Student: The target is a bacterial transcription antiterminator: MNISLFCNSGMSTSIMAQKLQAAYDAAGIEHLVEAYDYSSLPDVAEDTQIIILGPQIAWAQEDVERDYPDKIVLTLGIQEFGNMNGENLKSRIDELMAN

The starting design is a 64-residue minibinder: SPEEEARDEAEAIALIRIALRGGESPERREALYADFVESFRAMPTREIKQKQLARLRREAALRQ

The predicted pose of the binder on its target:
């Protein structure tokens, strides 16, 4: 399953993607976690099941949900992003997928 | 008004700093702070900035 993180800055989002990828790898779950610029979303969305928006672009959540109603959309909080806890983010995603 | 926009920006900057308190490292925290401030300033409309400010206020309220 493809999980894609988006924001205006690649450096911090790439670190969060790394930590989330490590959490899925440690659980033995085959997911691909990659970070992209928000401008890449239309190209990436075709192959992505889960769209994660960085807190820098949290304002876009409703627009993205409207544009991609079949995708799971999740927005990170600033404190969550600053903590860089991949296991906690994995838990949020797993809960959303169980519903 | 320019004064209202400046006050909103100052509030957003303060809320971003508070939300990043207690993060991983001082260097990473400062880099994230710069990213969030830059992103807020670069938002294309006052409406979008106000949406983001409302989310910052909500996150701060949940923290307390």
């Amino acid at each position: 399953m493809n999980i894609s993180l988006f924001c205006n800055s690649g450096m911090s989002t790439s670190i969060m993607a790394q930590k989330l990828q490590a959490a899925y790898d440690a659980a033995g779950i085959e997911h691909l976690v990659e970070a992209y610029d928000y401008s890449s979303l239309p190209d990436v969305a075709e192959d992505t099941q889960i769209i994660i928006l960085g807190p820098q672009i949290a304002w876009a959540q409703e627009d993205v949900e409207r544009d991609y109603p079949d995708k799971i959309v999740l927005t990170l909080g600033i404190q969550e992003f600053g903590n860089m806890n991949g296991e906690n983010l994995k838990s949020r995603i797993d809960e959303l997928m169980a519903n | 008004s320019p004064e209202e926009e400046a006050r909103d920006e100052a509030e957003a900057i303060a809320l971003i700093r508070i939300a990043l308190r207690g993060g991983e490292s001082p260097e990473r925290r400062e880099a994230l702070y710069a990213d969030f401030v830059e992103s807020f300033r670069a938002m294309p409309t006052r409406e979008i900035k106000q949406k983001q400010l409302a989310r910052l206020r909500r996150e701060a309220a949940l923290r307390q």

Where do they meet?

Tutor: The binder's three helices cover two stretches of the target, one around P55, Q56, A58 and W59, the other around I78, Q79, F81 and G82. Every structure and binding outcome here is a computed prediction, not a measurement.

Student: The first trial changes R to F at position 55, in the binder's third helix. What happens?

Tutor: This mutation is expected to enhance affinity greatly, and it gives us a new baseline. Arginine touches target A58, hydrogen-bonds to Q61 and forms a salt bridge with E62. Phenylalanine trades those polar links for packing against target P55, A58, T75 and I78, a largely nonpolar patch that probably suits a ring better.

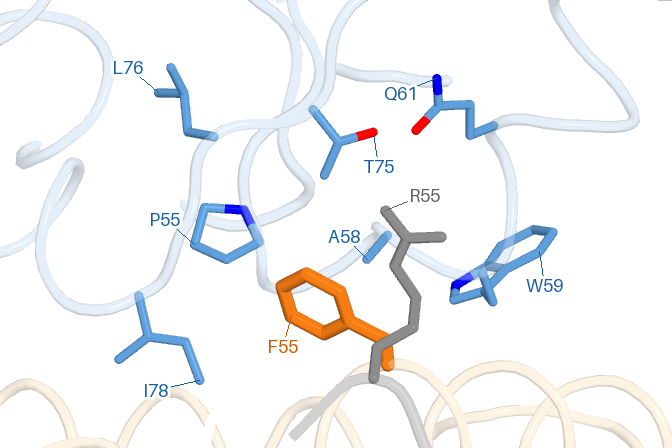
R to F at position 55, with the old side chain gray, the new one orange, and target residues including P55, A58, T75 and I78 blue. The close-ups each come from a single predicted structure, whose polar contacts are dashed; some don't hold up in repeat predictions, and the text doesn't count them.

Student: And Q to L at position 52, in the same helix?

Tutor: That variant is expected to be a much weaker binder. Glutamine hydrogen-bonds to the target backbone at P55, A58 and W59, and rests against W59. Leucine cannot make those bonds and only grazes the site. Binder K51 also loses its salt bridge to target D63.

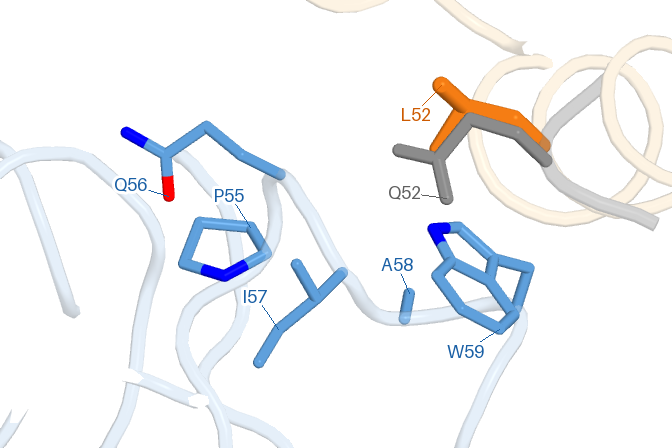
Q to L at position 52, beside target P55 through W59.

Student: What about R to L at position 63, near that helix's end?

Tutor: It is expected to reduce affinity, so arginine stays. Both side chains lie against target Q79, leaving the contacts with no clear explanation. A polar residue may suit this spot better.

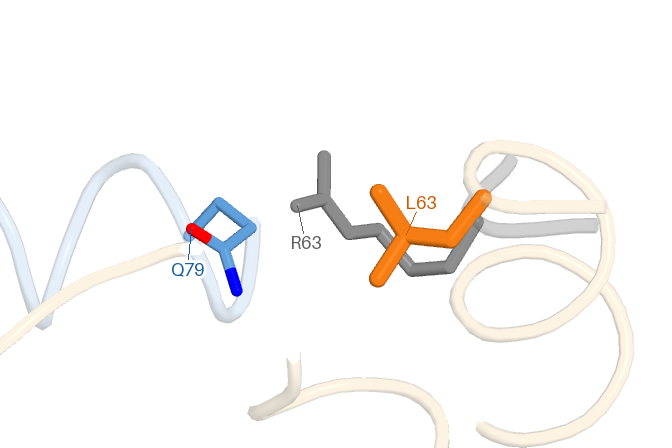
R to L at position 63, with target Q79.

Student: Next is M to F at position 43, in the loop before the third helix.

Tutor: The result is expected to be a weaker binder. Either residue meets target W59, but with phenylalanine, binder S39 loses contact with target Q56. The rigid ring may fit less easily than flexible methionine.

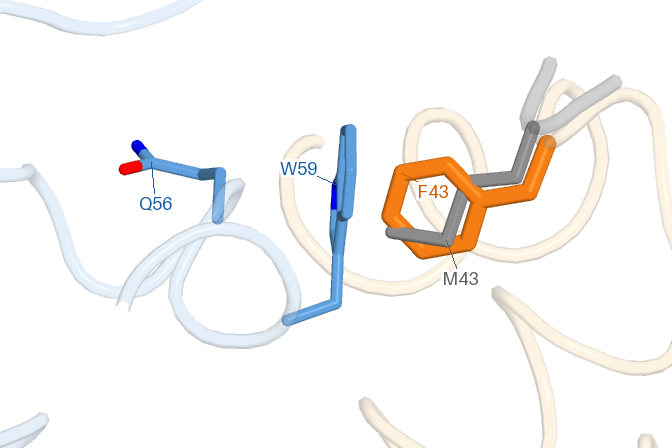
M to F at position 43, with target Q56 and W59.

Student: How does L to R at position 56, in the third helix, fare?

Tutor: It is expected to reduce affinity sharply. Leucine only brushes target I78, and the arginine variant cannot be placed reliably on the target. A long, charged side chain may be hard to accommodate there, but no dependable contacts confirm that.

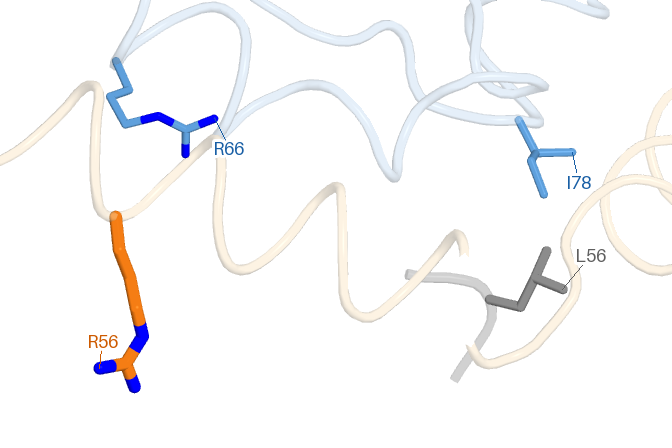
L to R at position 56, overlaid on the baseline's pose, with target R66 and I78.

Student: What of A to G at position 19, in the first helix?

Tutor: Glycine is expected to make a weaker binder. The backbone hydrogen bond to target Q79 survives, but the methyl group that touches target I78 is gone. Glycine may also loosen the helix.

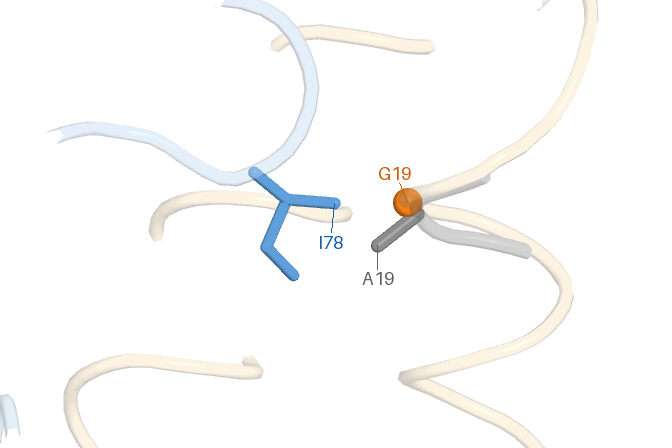
A to G at position 19, with target I78.

Student: And A to M at position 19?

Tutor: This one is expected to be a far weaker binder, so alanine remains. Methionine still reaches target I78, but binder positions 19 and 21 lose their backbone hydrogen bonds to target Q79, and binder E59 stops packing against I78. The extra bulk probably pushes its neighbours out of place.

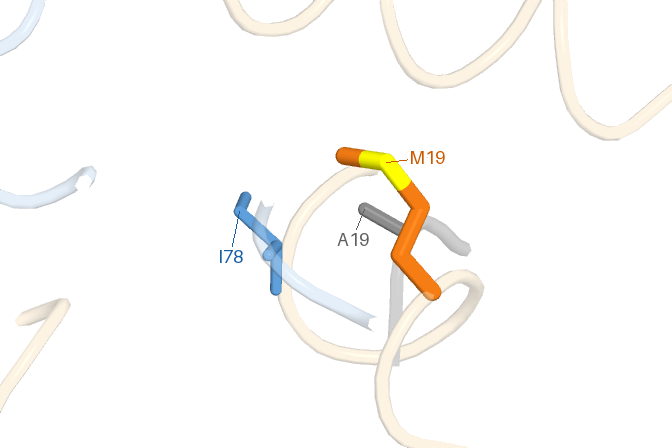
A to M at position 19, with target I78.

Student: What does D to S at position 35, in the second helix, do?

Tutor: Affinity is expected to stay about the same, and the baseline keeps aspartate. Both residues hydrogen-bond to target Q56, so the charge seems dispensable.

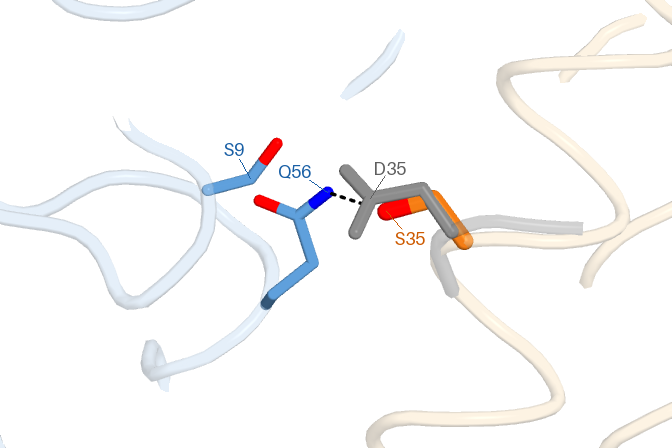
D to S at position 35, with target S9 and Q56.

Student: How about R to Q at position 63?

Tutor: It is expected to leave affinity essentially unchanged and is not carried forward. Glutamine lies against target Q79 as arginine does. Alongside the leucine result, this suggests polarity matters more here than charge.

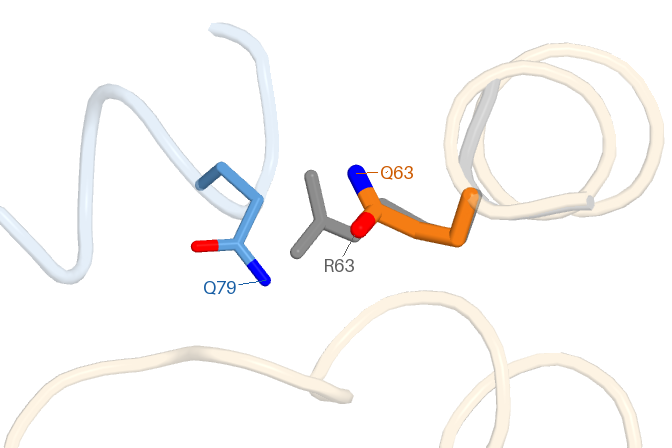
R to Q at position 63, with target Q79.

Student: Then comes E to L at position 24, in the loop after the first helix.

Tutor: This variant is expected to be a stronger binder and becomes the baseline. Glutamate hardly reaches target N83, whereas leucine settles against both G82 and N83. An uncharged side chain probably covers that surface more readily, since it sheds water more easily.

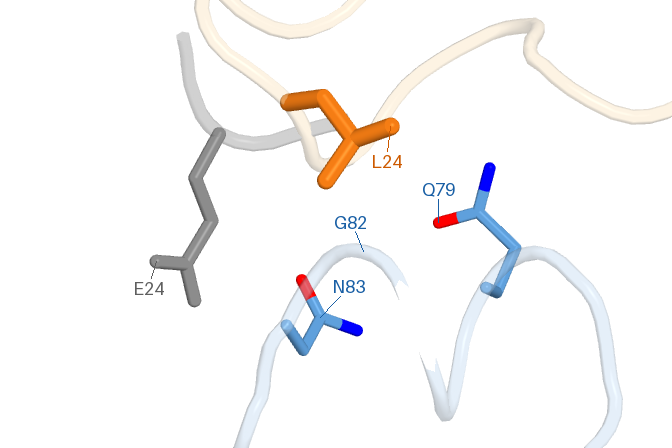
E to L at position 24, with target Q79, G82 and N83.

Student: What if L to E at position 24 is combined with Q to T at position 52?

Tutor: Together they are expected to reduce affinity greatly, and neither is kept. Glutamate touches target G82 but loses N83. Threonine barely reaches target W59 and makes none of glutamine's backbone hydrogen bonds. Reversing position 24 alone undoes only a moderate gain, so threonine, polar but short, probably adds to the loss.

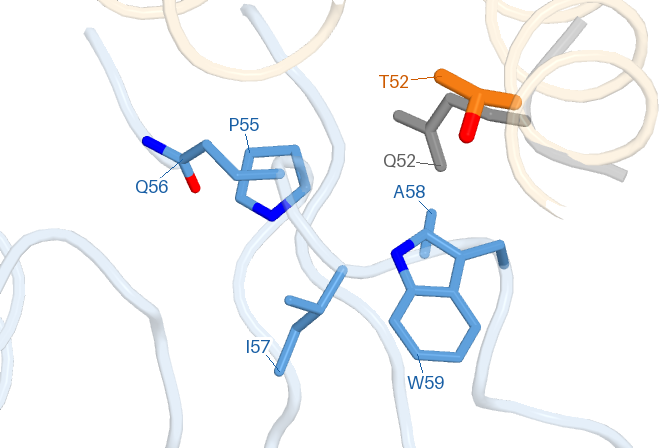
Q to T at position 52, beside target P55 through W59.

Student: And L to I at position 56?

Tutor: Isoleucine is expected to give a comparable binder, so leucine stays. The faint contact with target I78 disappears at no apparent cost, suggesting that nonpolar character matters more than that contact.

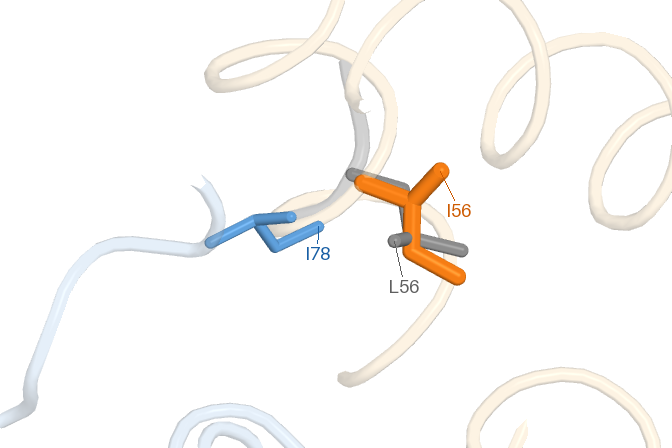
L to I at position 56, with target I78.

Student: What about L to F at position 24?

Tutor: Little change in affinity is expected, and the baseline holds. The ring keeps target G82 and N83 and adds Q79, while binder L32 gains contact with G82. More contact need not mean tighter predicted binding.

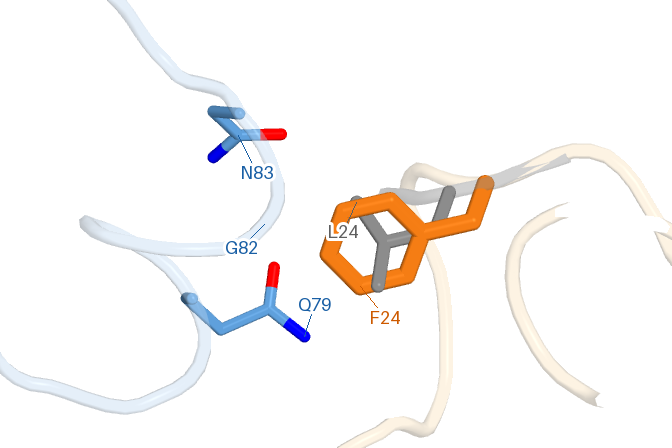
L to F at position 24, with target Q79, G82 and N83.

Student: Another trial pairs F to L at position 36, in the second helix, with R to N at position 63.

Tutor: The pair is expected to enhance affinity, and both mutations enter the baseline. Leucine meets target P55, Q56 and I78, just as phenylalanine does. Asparagine only skims target Q79, where arginine packs, and binder R28 gains contact with target G82. Leucine may fit more comfortably, but neither mutation appears alone, so neither can take the credit.

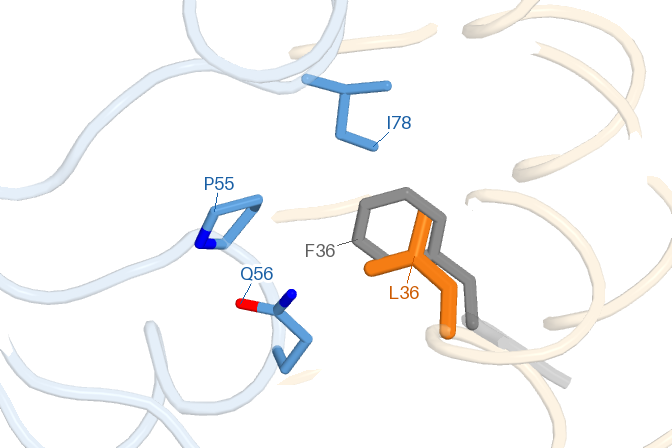
F to L at position 36, with target P55, Q56 and I78.

Student: What follows from R to L at position 21, in the first loop?

Tutor: The variant is expected to bind about as well, and arginine is retained. Either residue hydrogen-bonds to target Q79 through its own backbone, which probably explains the tolerance. Binder R28 loses its packing against target G82 without evident penalty.

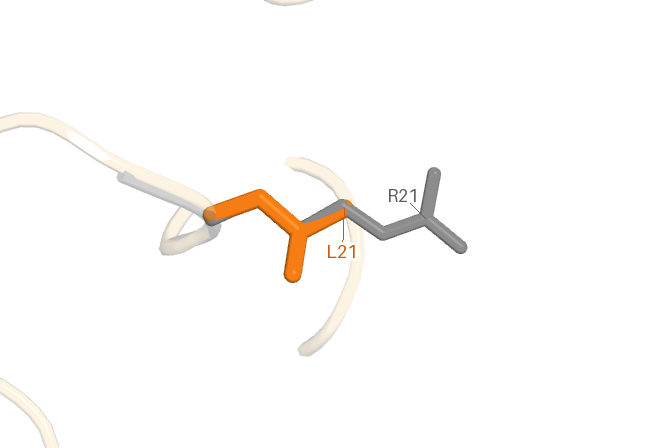
R to L at position 21, with no target residue near enough to draw.

Student: And L to T at position 36?

Tutor: That is expected to be a much weaker binder. Threonine hydrogen-bonds to target Q56 but gives up leucine's packing against P55, Q56 and I78. Binder D35 also stops packing against Q56. The new bond apparently cannot replace the nonpolar cover.

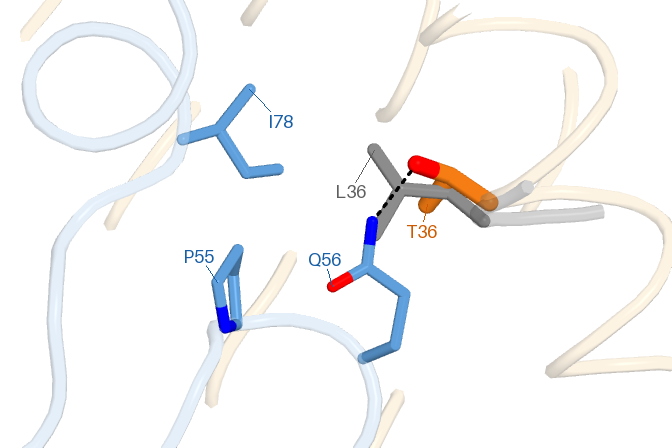
L to T at position 36, with target P55, Q56 and I78.

Student: Which design comes out best overall?

Tutor: The one carrying E to L at position 24, F to L at position 36, R to F at position 55 and R to N at position 63. It is expected to be a far stronger binder than the start, and its interface is modelled with confidence.

Its sequence is: SPEEEARDEAEAIALIRIALRGGLSPERREALYADLVESFRAMPTREIKQKQLAFLRREAALNQ

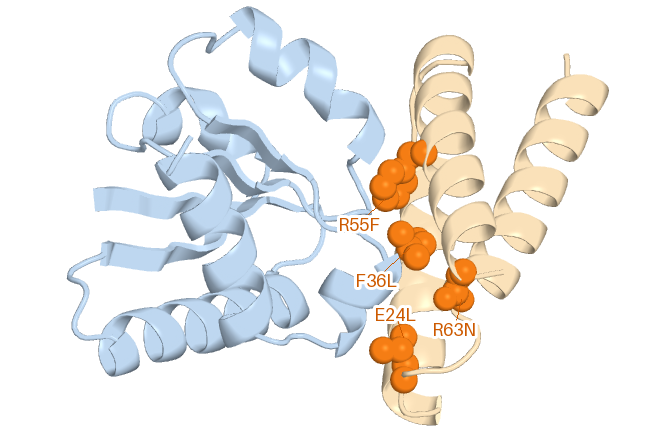
The final complex, with the target pale blue, the binder pale orange, and side chains that differ from the start as orange spheres.

Student: So what does this target want from a binder?

Tutor: The predictions favor nonpolar cover over target P55 and I78, supplied by a ring at binder position 55 and leucine at 36, with a small alanine at 19 beside I78. They favor glutamine at binder position 52 to hydrogen-bond to the target backbone, methionine at 43 against target W59, and leucine or phenylalanine at 24 over target G82 and N83. Binder position 56 does best nonpolar and 63 polar, while 21 and 35 tolerate the substitutions tried.

On the binder, they argue against losing the hydrogen bonds at 52, a small polar residue at 36, arginine at 55 or 56, glutamate at 24, phenylalanine at 43, leucine at 63, and either glycine or extra bulk at 19.